The target is the chromosomal replication initiator DnaA C-terminal domain-containing protein.

Target sequence: MKIEHIKDLIEEKTKLKLQTDSRLQHLVYTRAVLFTLCKKYTTSTLYEIGKLVGRDHASVLHGIKLYNQVIQRYDDRYKDLYNEIEFKIRVHLKLSLKHKDIKYYKHKYGKILVEHRQLLRKYRNLQKKTND

Starting nanobody, numbered sequentially along its chain: QVQLVESGGGLVQPRGSLRLSCAASGFTFSIWQSSWYRQAPGKEREMVSTISFYTDLINYSDSVKGRFTISRDNAKNTVYLHMNSLKPEDTAVYYCNAFYGDDEPWGQGTQVTVSS

Folding the sequences together gives this model.
């Protein structure tokens, strides 16, 4: 998975444009999530990661420290964003999930699985009606 | 803290081989990735190879592809750079680093000299 694809996943989920000069906290925090996932799951340099959003390597390193030291500990909204995108990355890379990640996703996706099963049942019933 | 110690540098003839080692000590279980860089006299430091500890993805610079191999031994907390088919252009100080989110420690470097 390329760093551009990780950016696309985050922008799709948040509906934000991360390549901007804005220093609003929600953009700073969302870019921090992007930088952290890119550095953790790719071999791209801090310089390459920064170019995704028009930032230098020092800003990327600062964002990663900000995520690890502050955001992850104190802001569940961005921790949840990180964990959701991390799950998608790990599934794409066919990596085993960490035990704590499984517990988090099992709870979050349990509600989605119930809805998904209901939709599948509706589709199977429609297929039976159209059976040749 | 993580401390890094490089070893294995030295003088070698062209087409020769060397194995560099980067031994990590301290709290090493949180390392995200490790890299080798090199700096030749009068040149900027350049990335040589990177190995990701979470994905096992490996990257090489174009100048070393097919000649160098990065590997790791988790039991020894050590990353290796196997250098084959060495050229005079490979003469440099080789540095290892590690990245673990809050810090990017560097070793002091080990000299590799390929005789012309």
């Amino acid at each position: 998975m390329k760093i551009e694809h990780i950016k696309d996943l985050i922008e799709e989920k948040t509906k934000l444009k991360l390549q901007t000069d804005s220093r609003l906290q929600h953009l700073v925090y969302t870019r921090a999530v992007l930088f952290t996932l890119c550095k953790k799951y790719t071999t791209s340099t801090l310089y390459e990661i920064g170019k995704l959003v028009g930032r230098d390597h020092a800003s990327v390193l600062h964002g990663i420290k900000l995520y690890n030291q502050v955001i992850q500990r104190y802001d569940d909204r961005y921790k949840d964003l990180y964990n959701e995108i991390e799950f998608k990355i790990r599934v794409h890379l066919k990596l085993s999930l960490k035990h704590k990640d499984i517990k988090y996703y099992k709870h979050k996706y349990g509600k989605i699985l119930v809805e998904h099963r209901q939709l599948l049942r509706k589709y199977r019933n429609l297929q039976k009606k159209t059976n040749d | 803290q993580v401390q890094l110690v490089e070893s294995g540098g030295g003088l070698v003839q062209p087409r020769g081989s060397l194995r560099l080692s980067c031994a990590a000590s301290g709290f090493t279980f949180s390392i995200w990735q490790s890299s080798w860089y090199r700096q030749a006299p009068g040149k900027e430091r350049e990335m040589v190879s990177t190995i990701s500890f979470y994905t096992d993805l490996i990257n090489y610079s174009d100048s070393v592809k097919g000649r160098f191999t990065i590997s790791r031994d988790n039991a020894k907390n050590t990353v290796y750079l196997h250098m084959n088919s060495l050229k005079p252009e490979d003469t440099a100080v080789y540095y290892c680093n590690a990245f673990y989110g809050d810090d990017e420690p560097w070793g002091q470097g080990t000299q590799v000299t390929v005789s012309s």

All structures and binding effects described here come from computation rather than measurement.

## Mutant 1: Y54W/G101V

In the starting nanobody, the first incumbent, Y54 of CDR2 lies against target K40, and G101 of CDR3 makes a backbone hydrogen bond to target N68. Y54W/G101V enlarges both residues. Predicted binding is much weaker, and the pair is discarded.

The mutant has no reliable modelled position on the target. Tryptophan may be too bulky, or the branched valine may strain a loop that glycine leaves flexible, but the two effects cannot be separated.

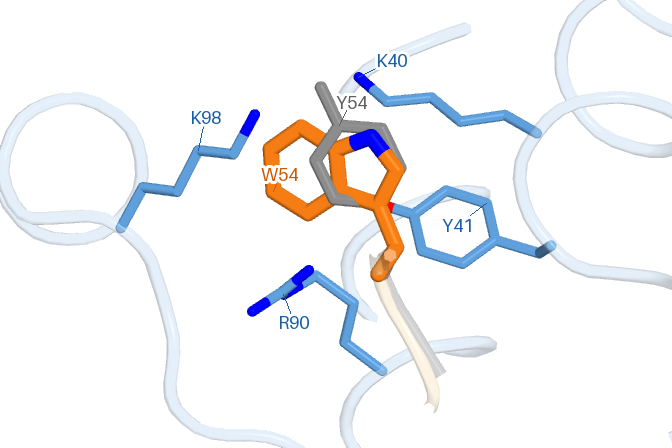
Y54W, overlaid on the incumbent's pose near target K40, Y41, R90 and K98, with the old side chain gray, the new one orange and target residues blue. Each close-up shows one of several predicted models, with close polar atoms joined by dashes; the text counts only contacts that most of the models share.

## Mutant 2: D102Y

D102 in the nanobody's CDR3 rests against Q69, on a target helix. D102Y replaces its short acidic side chain with an aromatic one. The change is expected to enhance affinity, and this mutant becomes the incumbent.

Y102 touches the same target residue, so no new partner accounts for the gain. A ring may simply cover the glutamine better, while avoiding the cost of drawing a charged carboxylate away from water.

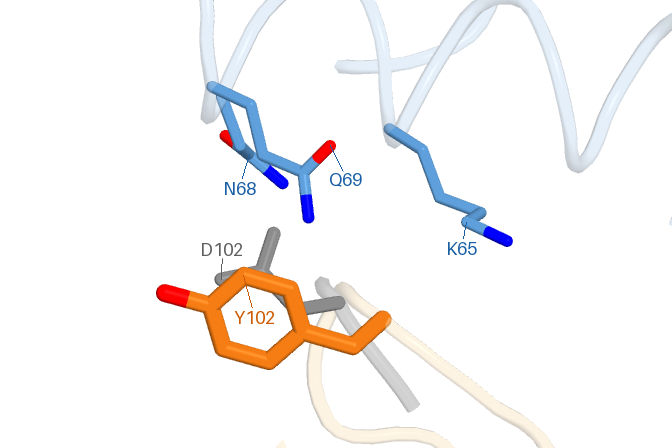
D102Y beside target K65, N68 and Q69.

## Mutant 3: Q33N/G101P

Nanobody Q33, in CDR1, hydrogen-bonds to the backbone of target K39 and T42, and also packs and hydrogen-bonds with the K39 side chain. Q33N shortens it, while G101P stiffens CDR3 where its backbone bonds to target N68. Predicted binding is essentially unchanged, so the incumbent stays.

N33 keeps only the bond to the target's K39 backbone, and P101 packs against target N68 instead of bonding to it. Proline has no backbone NH to donate, but its ring may offer some compensation.

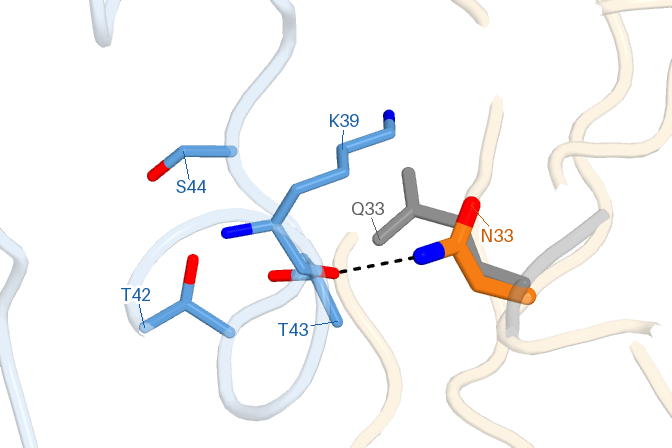
Q33N with target K39, T42, T43 and S44.

## Mutant 4: F99L

F99 in the nanobody's CDR3 sits against target K39, L46, L61 and I64, a largely nonpolar patch when the hydrocarbon stem of the lysine is included. F99L substitutes a smaller aliphatic side chain. This is computed to be highly unfavorable, and F99 is retained.

No dependable complex emerges. Leucine is also hydrophobic, so the result suggests that the patch depends on the reach or flat shape of the ring as well.

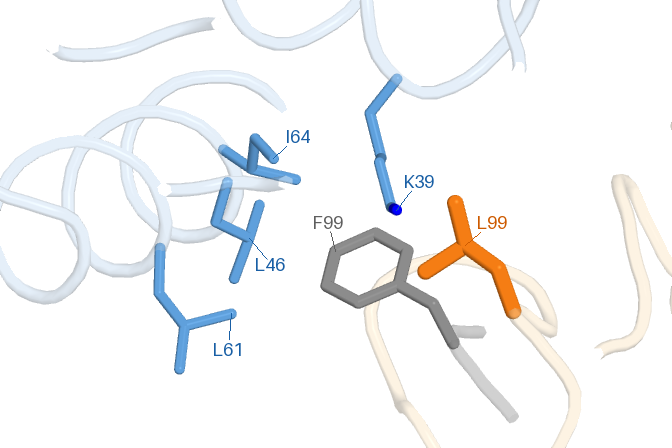
F99L among target K39, L46, L61 and I64.

## Mutant 5: W32F/Y54H

The nanobody's W32, in CDR1, spans target T36, K39, K40 and I64, while its Y54 leans on target K40. W32F/Y54H puts a smaller ring at each position. Together the changes are expected to hurt badly, and neither is kept.

The placement of the nanobody becomes uncertain. Phenylalanine may not cover the surface that tryptophan does, and histidine may be a poor neighbor for lysine. Either or both could be responsible.

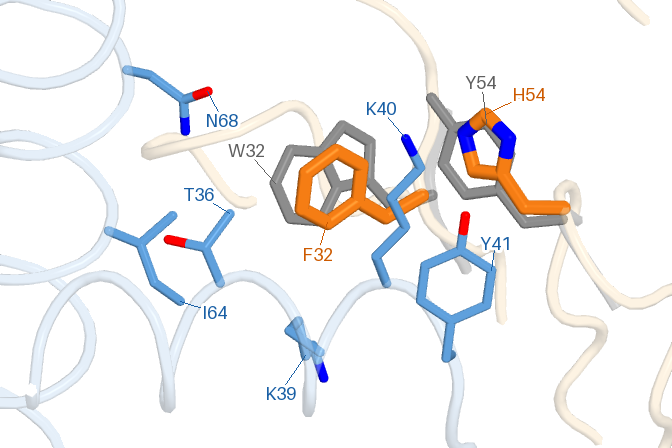
W32F/Y54H with target T36, K39, K40, Y41, I64 and N68.

## Mutant 6: F99M

F99M places a long, flexible, nonpolar side chain where the nanobody's phenylalanine meets target K39, L46, L61 and I64. Predicted binding is weaker, and the incumbent stands.

M99 still reaches target K39 and I64 but loses L46 and L61, while nanobody Y102 picks up a contact with target K65. Methionine seems able to adapt to the patch, although here it fills it less completely than the ring.

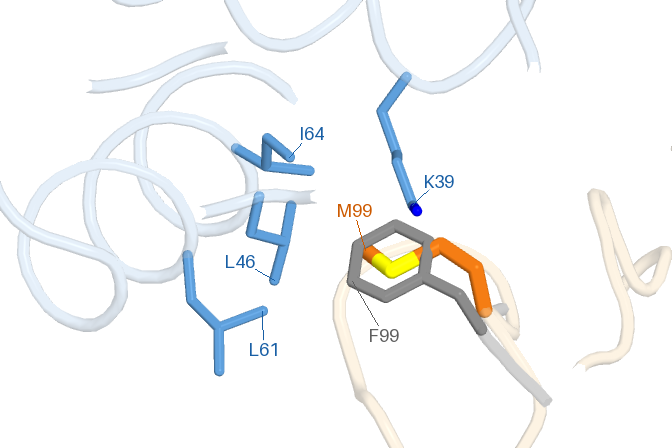
F99M against target K39, L46, L61 and I64.

## Mutant 7: Q33N

Q33N is now made alone, removing a methylene from the CDR1 residue that bonds to target K39 and T42. The change is computed to be neutral and is not adopted.

N33 bonds to both the backbone and the side chain of target K39, but gives up the packing against it and the bond to target T42. The bond to the K39 backbone, which both amides make, may be the part that matters.

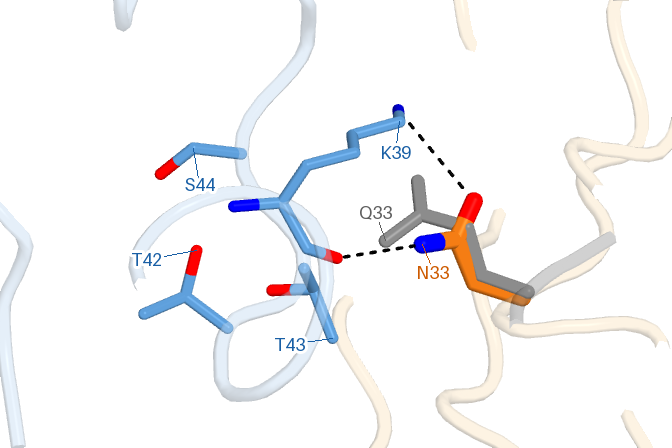
Q33N near target K39, T42, T43 and S44.

## Mutant 8: F99Q

F99Q brings a polar amide into the space that the nanobody's ring occupies between target K39, L46, L61 and I64. It is expected to reduce affinity sharply and is rejected.

The model finds no convincing way to dock this mutant. Glutamine is about as long as methionine, but its amide would probably lose hydrogen bonds to water with few replacements in this patch.

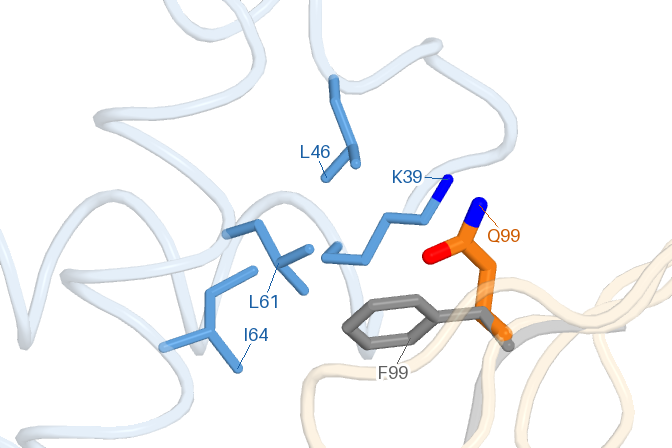
F99Q superimposed on the incumbent's pose, with target K39, L46, L61 and I64.

## Mutant 9: Q33N/F99G

Q33N/F99G shortens the nanobody's amide at target K39 and T42 and removes the side chain that contacts target K39, L46, L61 and I64. Predicted binding is far weaker, leaving the incumbent in place.

No well-defined complex is obtained. Since Q33N alone is neutral in this background, F99G is the likely cause: glycine would leave the nonpolar patch uncovered and loosen CDR3.

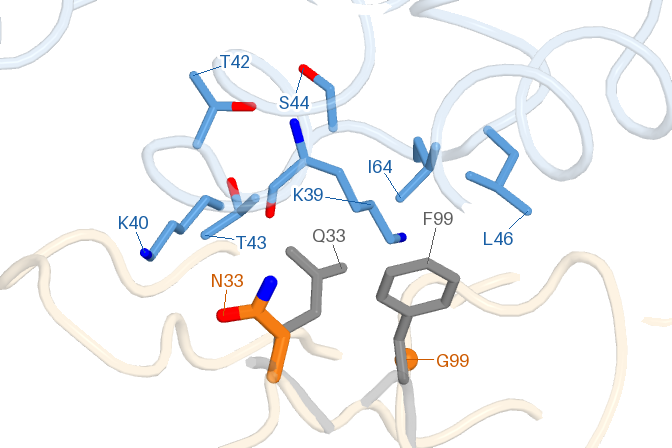
Q33N/F99G laid onto the incumbent's pose, with target K39, K40, T42, L46 and I64 among the residues drawn.

## Mutant 10: F99I

With F99I, a side chain branched close to the backbone replaces the nanobody's ring at target K39, L46, L61 and I64. The change is expected to hurt severely and is dropped.

As with leucine, the binding mode cannot be assigned with confidence. Both results suggest that a short, branched hydrocarbon cannot cover this patch as phenylalanine does.

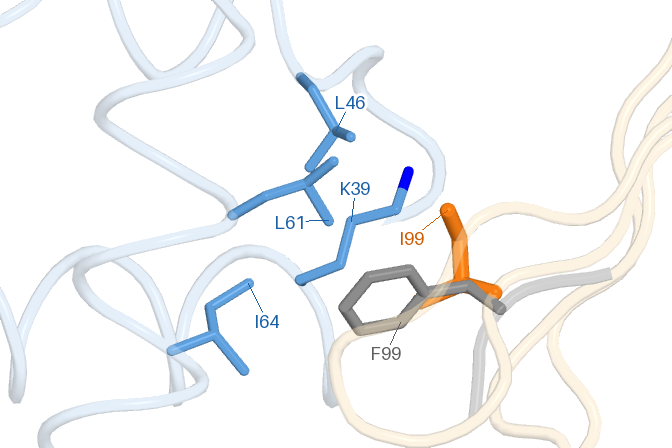
F99I facing target K39, L46, L61 and I64.

## Mutant 11: G101Y

Nanobody G101 holds target N68 through a backbone hydrogen bond. G101Y adds a large aromatic side chain at this point in CDR3. The substitution is computed to be unfavorable, so glycine stays.

Y101 keeps the original bond, packs against target N68, and adds hydrogen bonds to the N68 backbone and to target R73. The neighboring nanobody Y102 gains packing with target I64 and K65 and a hydrogen bond to Q69. These contacts do not explain the loss, and they show that a busier interface need not score as a better one.

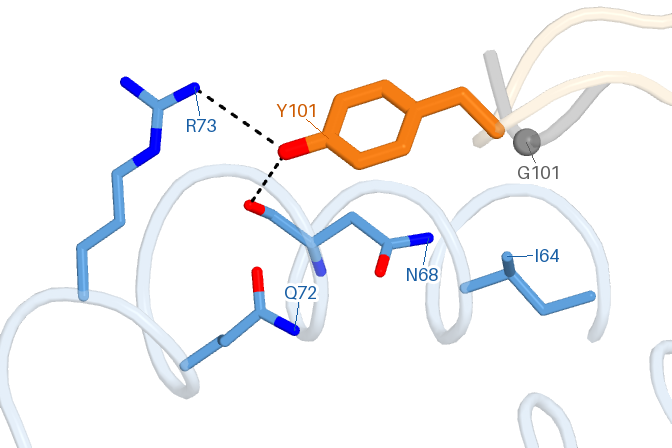
G101Y with target I64, N68, Q72 and R73.

## Mutant 12: S52N

S52 in the nanobody's CDR2 only grazes target K40 and T43. S52N gives it a longer side chain ending in an amide. Predicted binding is stronger, and the mutant takes over as incumbent, carrying D102Y with it.

N52 hydrogen-bonds to the backbone of target K40 and T42, where a helix gives way to a loop. Helix ends expose backbone groups that lack partners within the helix, and asparagine appears to reach ones that serine cannot.

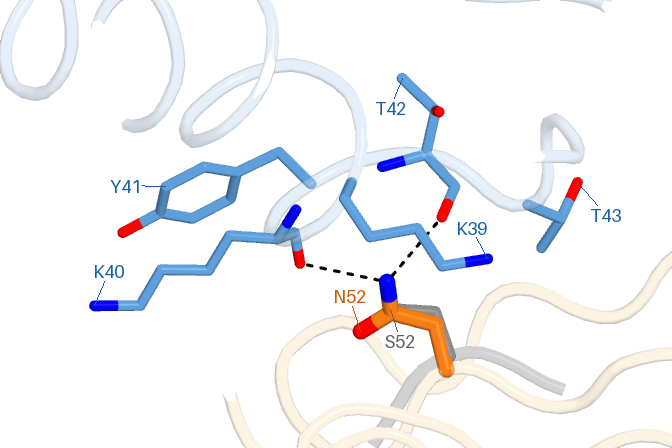
S52N beside target K39, K40, Y41, T42 and T43.

## Mutant 13: F99Q

In the new incumbent, F99 contacts target K39, L61 and I64, and F99Q is tested in this setting. The change is computed to be strongly unfavorable and is set aside.

Once more the nanobody has no trustworthy docked position. The added hydrogen bonds from CDR2 apparently cannot make up for a polar residue at the nonpolar patch.

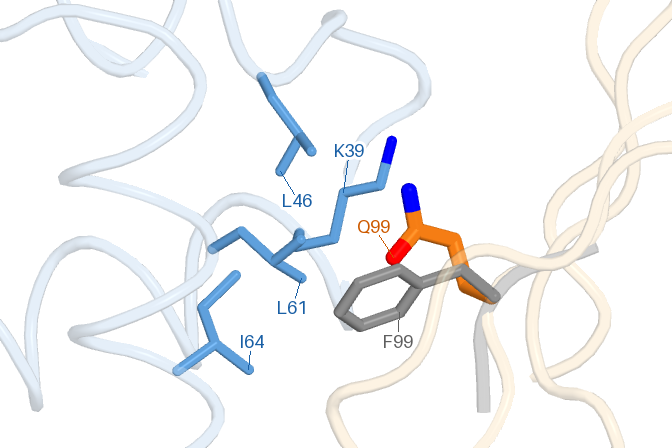
F99Q overlaid on the incumbent's pose near target K39, L46, L61 and I64.

## Mutant 14: Y54I/F99D

Y54I/F99D exchanges the nanobody's tyrosine at target K40 for isoleucine, and its phenylalanine at target K39, L61 and I64 for aspartate. The pair is expected to reduce affinity greatly, and the incumbent is unchanged.

I54 packs against target K40 and Y41. D99 forms a salt bridge with target K39 but loses L61 and I64, while nanobody D103 and E104 form salt bridges with target K65 and K39, respectively. In CDR1, W32 loses target K39 and I64, and Q33 loses its bond to the K39 backbone. The other results at position 99 make F99D the main suspect, with the new charge pairs apparently a poor exchange for nonpolar packing.

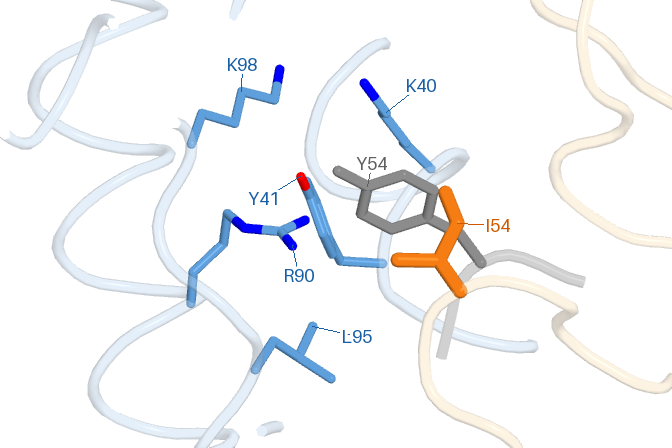
Y54I with target K40, Y41, R90, L95 and K98.

## Mutant 15: Q33N/F99M

Q33N/F99M combines the shorter amide at target K39 and T42 with methionine in place of the ring at target K39, L61 and I64. Predicted binding is about the same, and neither change is taken forward.

N33 bonds to the backbone and side chain of target K39. M99 retains all the partners that F99 has in this incumbent, and nanobody Y102 gains target K65. Keeping target L61 may be why methionine is tolerated here, unlike in mutant 6, although both N52 and N33 distinguish the two cases.

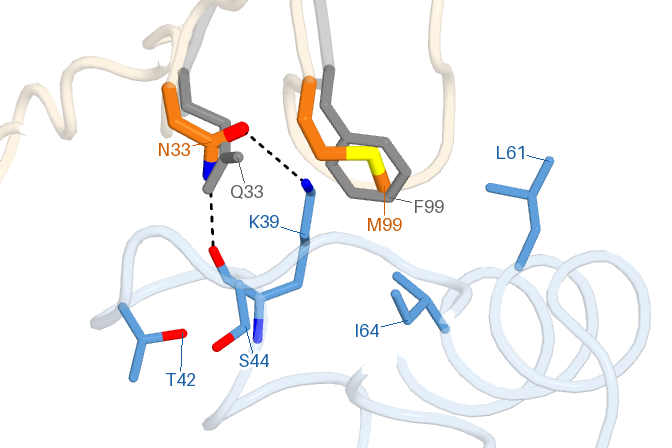
Q33N/F99M with target K39, T42, S44, L61 and I64.

## Mutant 16: N52E/G101L

Nanobody N52 bonds to the backbone of target K40 and T42, and the backbone of G101 bonds to target N68. N52E/G101L introduces an acid at the first site and a bulky hydrocarbon at the second. Predicted binding is much weaker, so both are discarded.

The modelled complex is too uncertain to read. Glutamate cannot donate hydrogen bonds to backbone carbonyls as asparagine can, and leucine may disturb CDR3, but their contributions are unresolved.

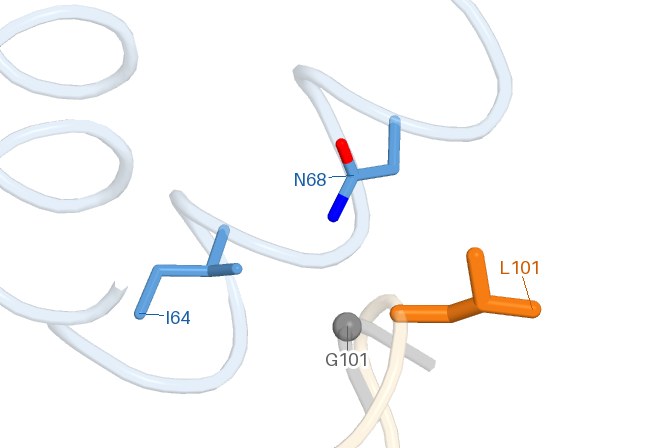
G101L superimposed on the incumbent's pose beside target I64 and N68.

## Mutant 17: Q33N/N59S

N59 in the nanobody's CDR2 packs against T43 in a target loop. Q33N/N59S shortens both this residue and the CDR1 amide that bonds to target K39 and T42. The combination is expected to help and becomes the incumbent.

N33 bonds to the backbone and side chain of target K39, while S59 keeps the packing with target T43 and adds a hydrogen bond to it. A small hydroxyl is a plausible match for threonine, and Q33N alone is neutral in an earlier background. Without a test of N59S alone, however, the gain belongs to the pair.

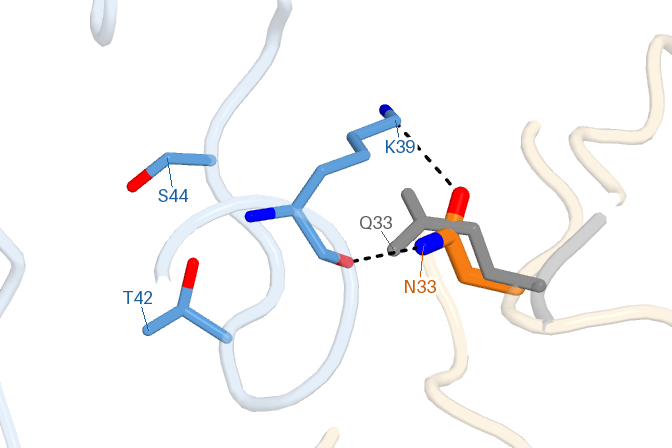
Q33N next to target K39, T42 and S44.

## Mutant 18: Y54I/Y100T

Nanobody Y54 lies against target K40, whereas Y100 in CDR3 has no persistent contact with the target. Y54I/Y100T replaces both rings with smaller, branched side chains. The pair is computed to be favorable, and both changes are kept.

I54 packs against target Y41 as well as K40, T100 stays clear of the target, and nanobody W32 loses its contact with target K39. Isoleucine may fit the end of the helix better, or threonine may influence the shape of CDR3. Neither change is isolated.

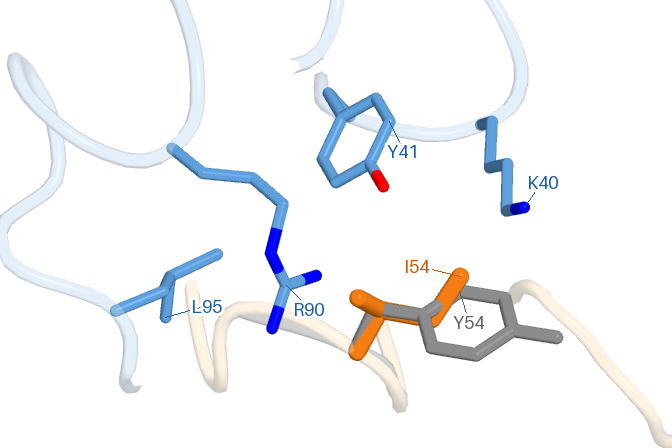
Y54I near target K40, Y41, R90 and L95.

## The resulting design

The best design is mutant 18, which carries Q33N/S52N/Y54I/N59S/Y100T/D102Y. Its predicted binding is much stronger than that of the starting nanobody, and its interface is modelled with confidence.

Final sequence: QVQLVESGGGLVQPRGSLRLSCAASGFTFSIWNSSWYRQAPGKEREMVSTINFITDLISYSDSVKGRFTISRDNAKNTVYLHMNSLKPEDTAVYYCNAFTGYDEPWGQGTQVTVSS

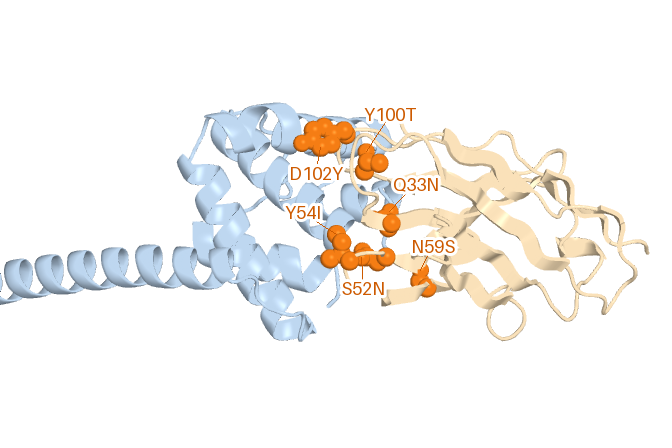
The whole final complex, with the target pale blue, the nanobody pale orange and side chains that differ from the start shown as orange spheres.

## What the target wants

The predictions favor, above all, phenylalanine at nanobody position 99, covering target K39, L46, L61 and I64. Methionine is at best a match for it, and mutants with branched, polar, acidic or absent side chains there fare far worse. Nanobody W32 extends this packing across target T36, K40 and I64, although its importance is not tested separately.

Around the target's K39 to T43 stretch, the predictions favor short polar side chains. Asparagine at nanobody position 52 bonds to the target backbone, either amide serves at 33, and serine at 59 pairs with target T43. Isoleucine at 54 sits against target K40 and Y41, though it is supported only together with T100, as S59 is only together with N33.

Along the target helix bearing N68 and Q69, the predictions favor tyrosine over aspartate at nanobody position 102, and no replacement tried improves on glycine at 101. They argue against a bulky side chain at 101, against an acid at 99, and against giving up nonpolar packing for extra salt bridges.